Scientist: The target is a death domain-containing protein from Paraburkholderia, or possibly one domain of it: MVPYLSERENSIEHVNATCLRLFDRWCETRSVVPLTYLLRAWPMMNGDPETLRRLATALREIRRQHLHDSNDTAFQEICELSDCVEDLLALSSLPTWLTSGW

The starting binder is an antibody Fv, numbered sequentially along each chain: VH: EVQLVESGGGLVQPGRSLRLSCTASGFTFSRYMISWVRQAPGKGLEWVAEIGKTSLGGHTEYAESVKGRFTISRDDSKSIVYLQMNSLRTEDTALYYCTRERYTINEYGDRVFFYMDVWGKGTTVTVSS VL: DIQMTQSPSSVSASVGDRVTITCRASQSVGLTLNWYQQKPGKAPKLLIYAASTLQSGVPSRFSGSGSGTDFTLTISSLQPEDFASYFCQQIQTARITFGGGTKVEME

Where do they meet?

Colleague: The target offers helical residues F23, D24, C27, E28, T29, V32, L35, T36 and L39, plus R30 in a loop. The binder's CDR-H3 covers F23, C27 and L35, while CDR-H1 and CDR-H2 meet E28. Target R30 forms salt bridges with heavy-chain E50 and E101 and hydrogen bonds with the CDR-L3 backbone. All structures and binding changes here are computed, not measured.

Scientist: What does light-chain T32Y do in the first round?

Colleague: Predicted binding is improved. This CDR-L1 threonine only grazes target V32, whereas tyrosine packs against it, and heavy-chain E101 gains packing on target R30. The larger side chain probably fills a gap. This design becomes the incumbent, the base for further replacements.

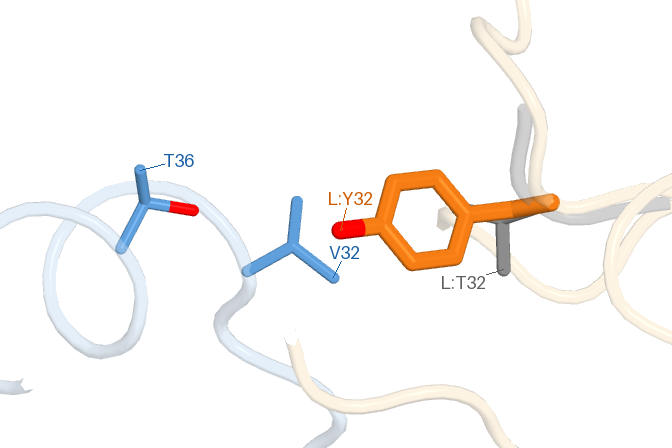
Light-chain T32Y is shown near target V32 and T36, with the old side chain gray, the new one orange and target residues blue. Here and below, any dashes link polar atoms that lie close in one sampled model; the text goes by what most predictions agree on, which may be fewer bonds.

Scientist: And heavy-chain F114L?

Colleague: The model makes it far less likely to bind, so F114 stays. This CDR-H3 ring lies against target C27 and R30. With leucine there is no reliable pose to inspect, so it is only an inference that the broad aromatic face is needed.

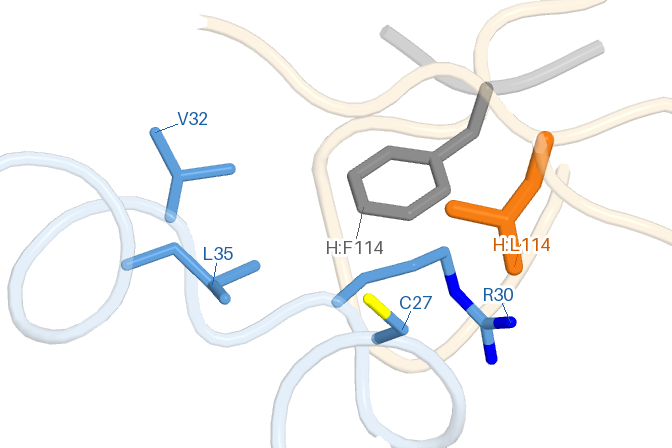
Heavy-chain F114L is shown with target C27, R30, V32 and L35.

Scientist: What about heavy-chain H59Y and I105L together?

Colleague: Predicted binding is essentially unchanged, and neither is kept. In CDR-H2, tyrosine packs against target E28 and T29, which histidine hardly reaches. In CDR-H3, leucine covers target F23 as isoleucine does. Heavy-chain K53 trades packing on target E28 for a salt bridge, and heavy-chain E101 loses its packing on target R30. These shifts may offset one another.

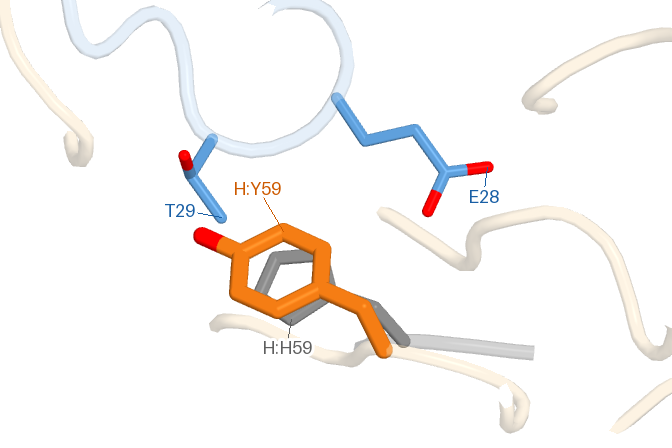
Heavy-chain H59Y appears beside target E28 and T29.

Scientist: How does heavy-chain M33K fare?

Colleague: It improves predicted binding and joins the incumbent. Like methionine, this CDR-H1 lysine rests on target E28, but its amine also donates a hydrogen bond to that residue's backbone. Heavy-chain K53 gains a salt bridge to target E28, and heavy-chain H59 settles against target T29. These gains seem to outweigh placing a positive charge near target R30.

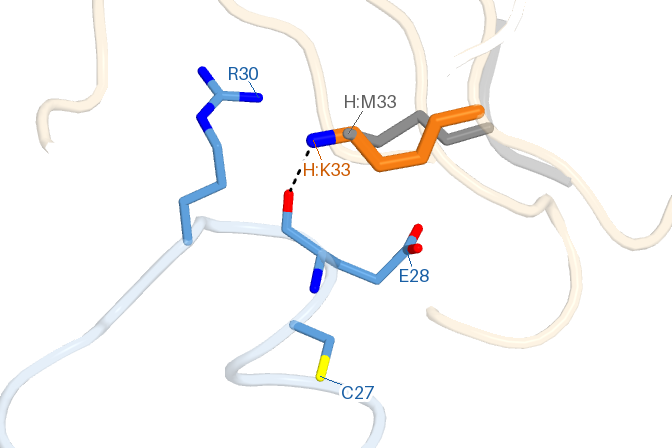
Heavy-chain M33K is drawn with target C27, E28 and R30.

Scientist: What comes of heavy-chain R31D with light-chain T93G?

Colleague: The pair is more likely to bind, by the model, and both carry forward. Heavy-chain position 31, in CDR-H1, has no stable target contact with either residue. Light-chain G93, in CDR-L3, keeps threonine's backbone hydrogen bond to target R30 and adds a backbone-to-backbone bond. Light-chain Q92 now meets target V32, while heavy-chain K53 loses its salt bridge. Glycine's flexibility may let the loop fit closer, but neither replacement is tried alone, so neither can take the credit.

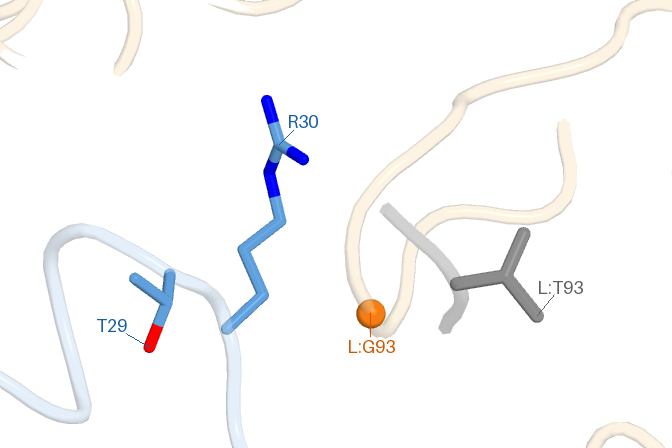
Light-chain T93G is shown beside target T29 and R30.

Scientist: Does light-chain Q92S change anything?

Colleague: Predicted binding stays about level, and Q92 remains. Glutamine lies against target V32, while the shorter serine only brushes V32 and R30. Neighbouring light-chain G93 also loses its backbone-to-backbone bond, which suggests that this bond is not decisive.

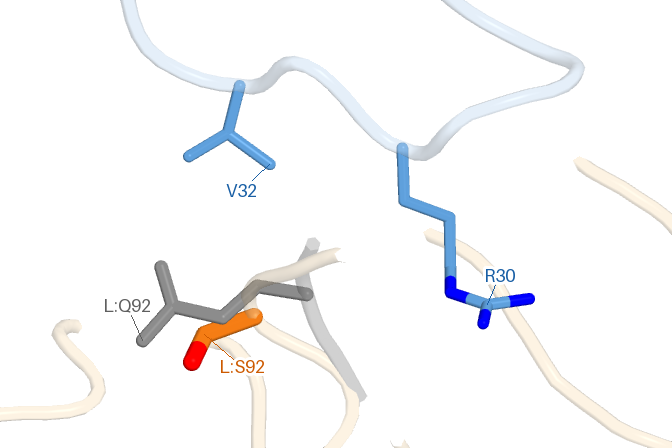
Light-chain Q92S appears with target R30 and V32.

Scientist: And heavy-chain E101Y with light-chain I91W?

Colleague: Predicted binding is reduced, so the incumbent stands. In CDR-H3, tyrosine gives up glutamate's salt bridge and packing with target R30. In CDR-L3, tryptophan retains isoleucine's contact with R30 and reaches target V32, while heavy-chain F114 gains target L35. However, light-chain Q92 loses its packing and G93 its hydrogen bonds. Added bulk may disturb the fit around target R30, though either replacement could be responsible.

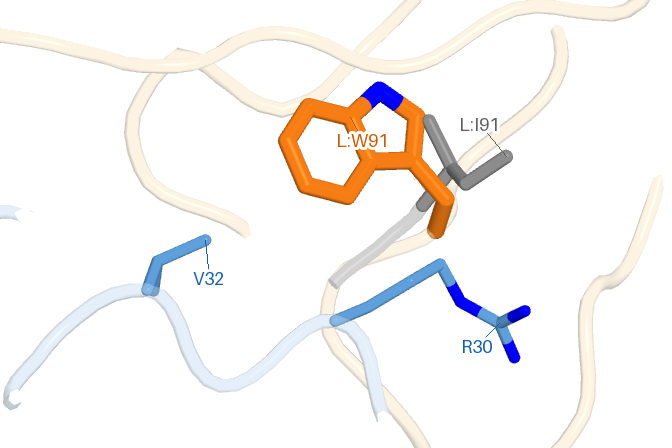
Light-chain I91W is drawn beside target R30 and V32.

Scientist: What happens with heavy-chain Y103R?

Colleague: It is about as likely to bind, by the model, and is not adopted. The CDR-H3 tyrosine covers target F23 and C27. Arginine keeps C27 but exchanges F23 for a salt bridge to target D24, and heavy-chain E101 loses packing on target R30. The new charge pair plausibly compensates for the lost nonpolar contact.

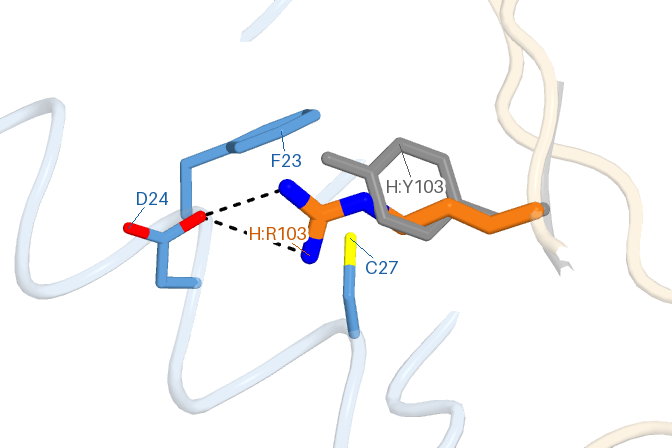
Heavy-chain Y103R is shown with target F23, D24 and C27.

Scientist: How about heavy-chain E101D?

Colleague: Predicted binding is effectively unchanged, and E101 stays. The shorter aspartate loses both the packing and the salt bridge with target R30, leaving no lasting contact. The contacts don't explain this tolerance, but that salt bridge appears dispensable.

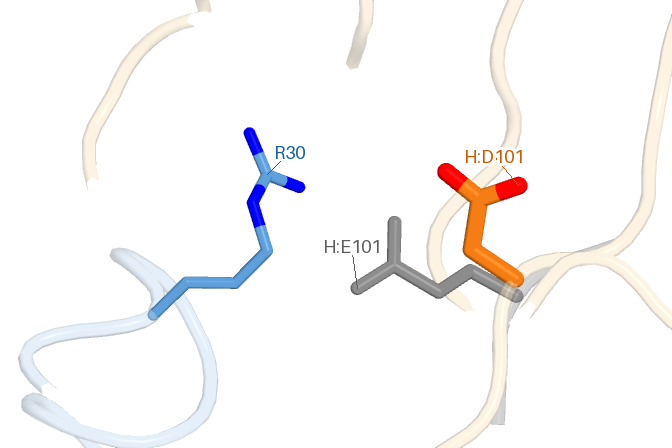
Heavy-chain E101D appears with target R30.

Scientist: What does the round with light-chain Q92K show?

Colleague: No real shift in predicted binding, so the incumbent holds. Lysine lies against target V32 as glutamine does, presumably through the methylene groups both possess, and its charge finds no partner on the target.

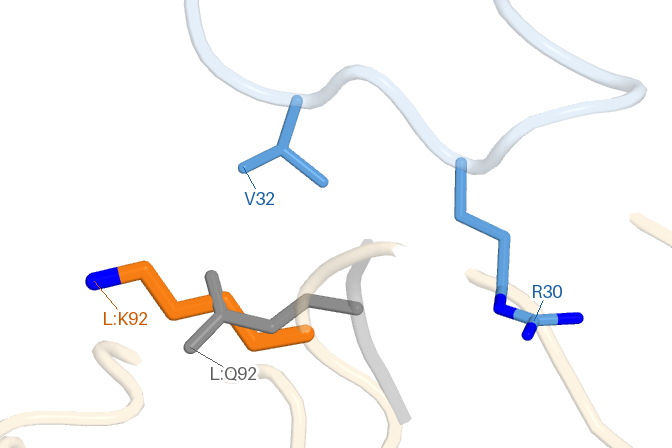
Light-chain Q92K is drawn near target R30 and V32.

Scientist: And light-chain I96Q?

Colleague: The modelled likelihood of binding is much the same, and I96 is retained. This CDR-L3 isoleucine packs against target R30, which glutamine scarcely contacts. Heavy-chain E101 also loses its packing there, so these contacts seem to contribute little.

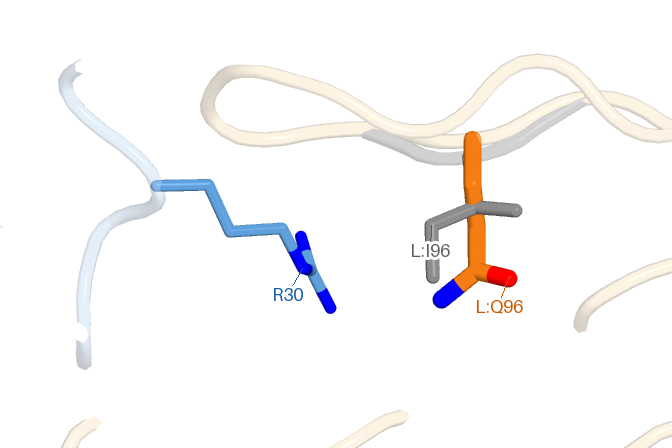
Light-chain I96Q is shown beside target R30.

Scientist: What about light-chain I96N at the same position?

Colleague: That also leaves predicted binding about unchanged and is not kept. Asparagine only skims target R30, and heavy-chain E101 again loses its packing. The position apparently accepts a smaller polar side chain.

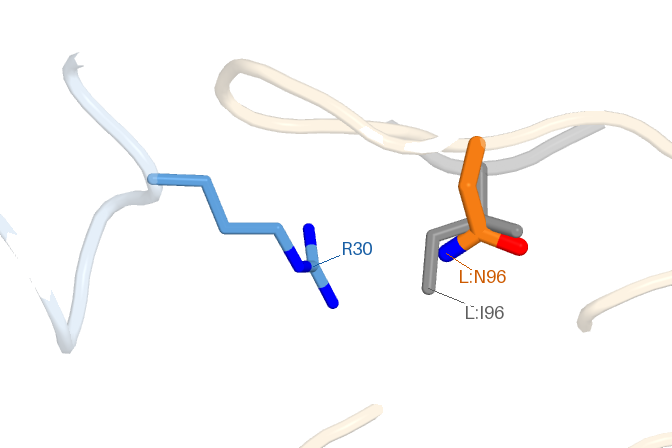
Light-chain I96N appears near target R30.

Scientist: How do heavy-chain E50K and H59L fare together?

Colleague: This CDR-H2 pair is less likely to bind, by the model, and is dropped. Lysine loses glutamate's salt bridge to target R30 and instead hydrogen-bonds to the backbone of target E28. Heavy-chain K33 gains a bond to the backbone of target C27. Leucine, like histidine in the incumbent, only grazes target T29. Reversing a charge beside an arginine is the likelier cause, although the pairing leaves that unproven.

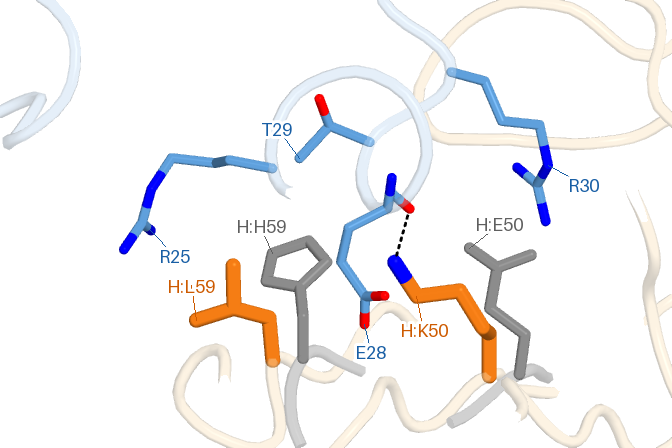
Heavy-chain E50K and H59L are shown with target R25, E28, T29 and R30.

Scientist: And heavy-chain E101F with light-chain Y32F?

Colleague: Together they reduce predicted binding, and neither is carried forward. Heavy-chain F101 still packs against target R30 but cannot form a salt bridge. Light-chain F32 keeps tyrosine's contact with target V32, while light-chain Q92 loses its own. Since aspartate at heavy-chain 101 gives up the bridge without penalty, an aromatic ring there may fit poorly. The missing tyrosine hydroxyl could also matter.

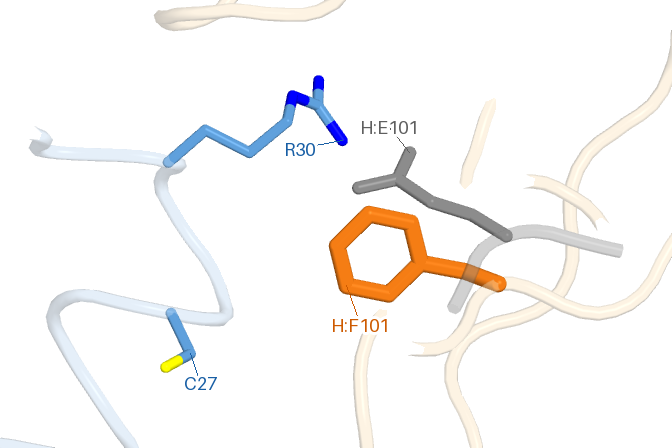
Heavy-chain E101F is drawn with target C27 and R30.

Scientist: What does heavy-chain R111Q do?

Colleague: Predicted binding is about the same, so R111 stays. This CDR-H3 arginine lightly touches target T36 and L39, and glutamine brushes only L39. That fits a peripheral position where charge matters little.

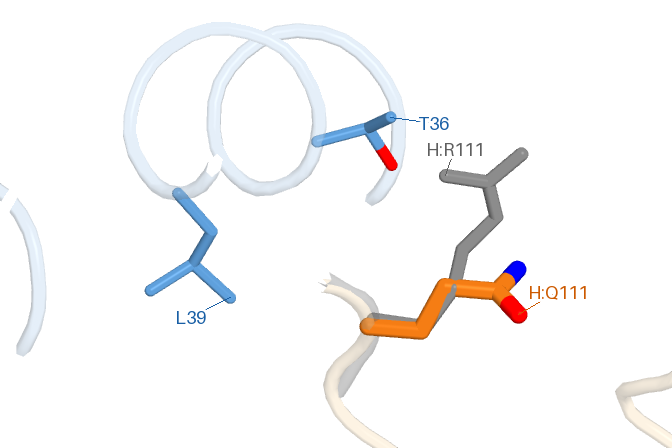
Heavy-chain R111Q appears beside target T36 and L39.

Scientist: And light-chain I96L?

Colleague: By the model, binding is essentially unchanged, and the incumbent remains. Leucine makes only a glancing contact with target R30 where isoleucine packs. It fares like glutamine and asparagine, suggesting little preference for a nonpolar residue here.

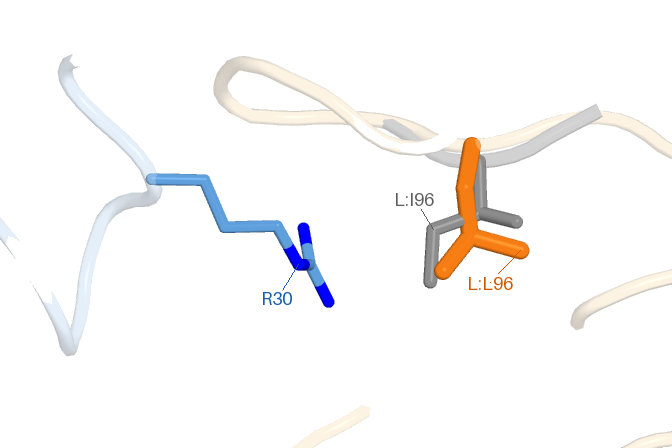
Light-chain I96L is shown with target R30.

Scientist: Which design comes out best overall?

Colleague: The one carrying heavy-chain R31D and M33K with light-chain T32Y and T93G. Its predicted binding is greatly improved over the start, and its interface is modelled with confidence. Its sequence is: VH: EVQLVESGGGLVQPGRSLRLSCTASGFTFSDYKISWVRQAPGKGLEWVAEIGKTSLGGHTEYAESVKGRFTISRDDSKSIVYLQMNSLRTEDTALYYCTRERYTINEYGDRVFFYMDVWGKGTTVTVSS VL: DIQMTQSPSSVSASVGDRVTITCRASQSVGLYLNWYQQKPGKAPKLLIYAASTLQSGVPSRFSGSGSGTDFTLTISSLQPEDFASYFCQQIQGARITFGGGTKVEME

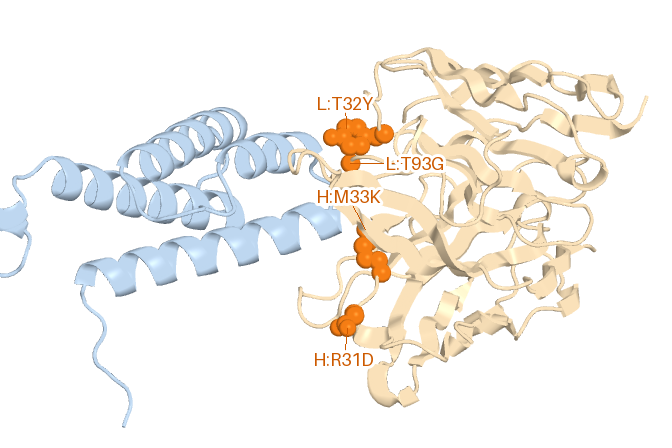
The whole final complex shows the target in pale blue and the binder in pale orange, with side chains that differ from the start as orange spheres.

Scientist: So what does this target want from a binder?

Colleague: The predictions favor surrounding target R30 with an aromatic ring at heavy-chain 114, an acid at heavy-chain 50 and backbone hydrogen bonds from CDR-L3. They favor tyrosine at light-chain 32 against target V32, and lysine at heavy-chain 33 to pack against and hydrogen-bond with target E28. Light-chain G93 and heavy-chain D31 are supported only as a pair. Heavy-chain Y103, I105 and V112 cover the nonpolar patch around target F23, though arginine at 103 is predicted to serve about as well. Light-chain 92 and 96 and heavy-chain 111 tolerate the replacements tried.

The predictions argue most strongly against leucine at heavy-chain 114. With less certainty, because the replacements come in pairs, they also disfavor a positive charge at heavy-chain 50 and bulky aromatics at heavy-chain 101 or light-chain 91.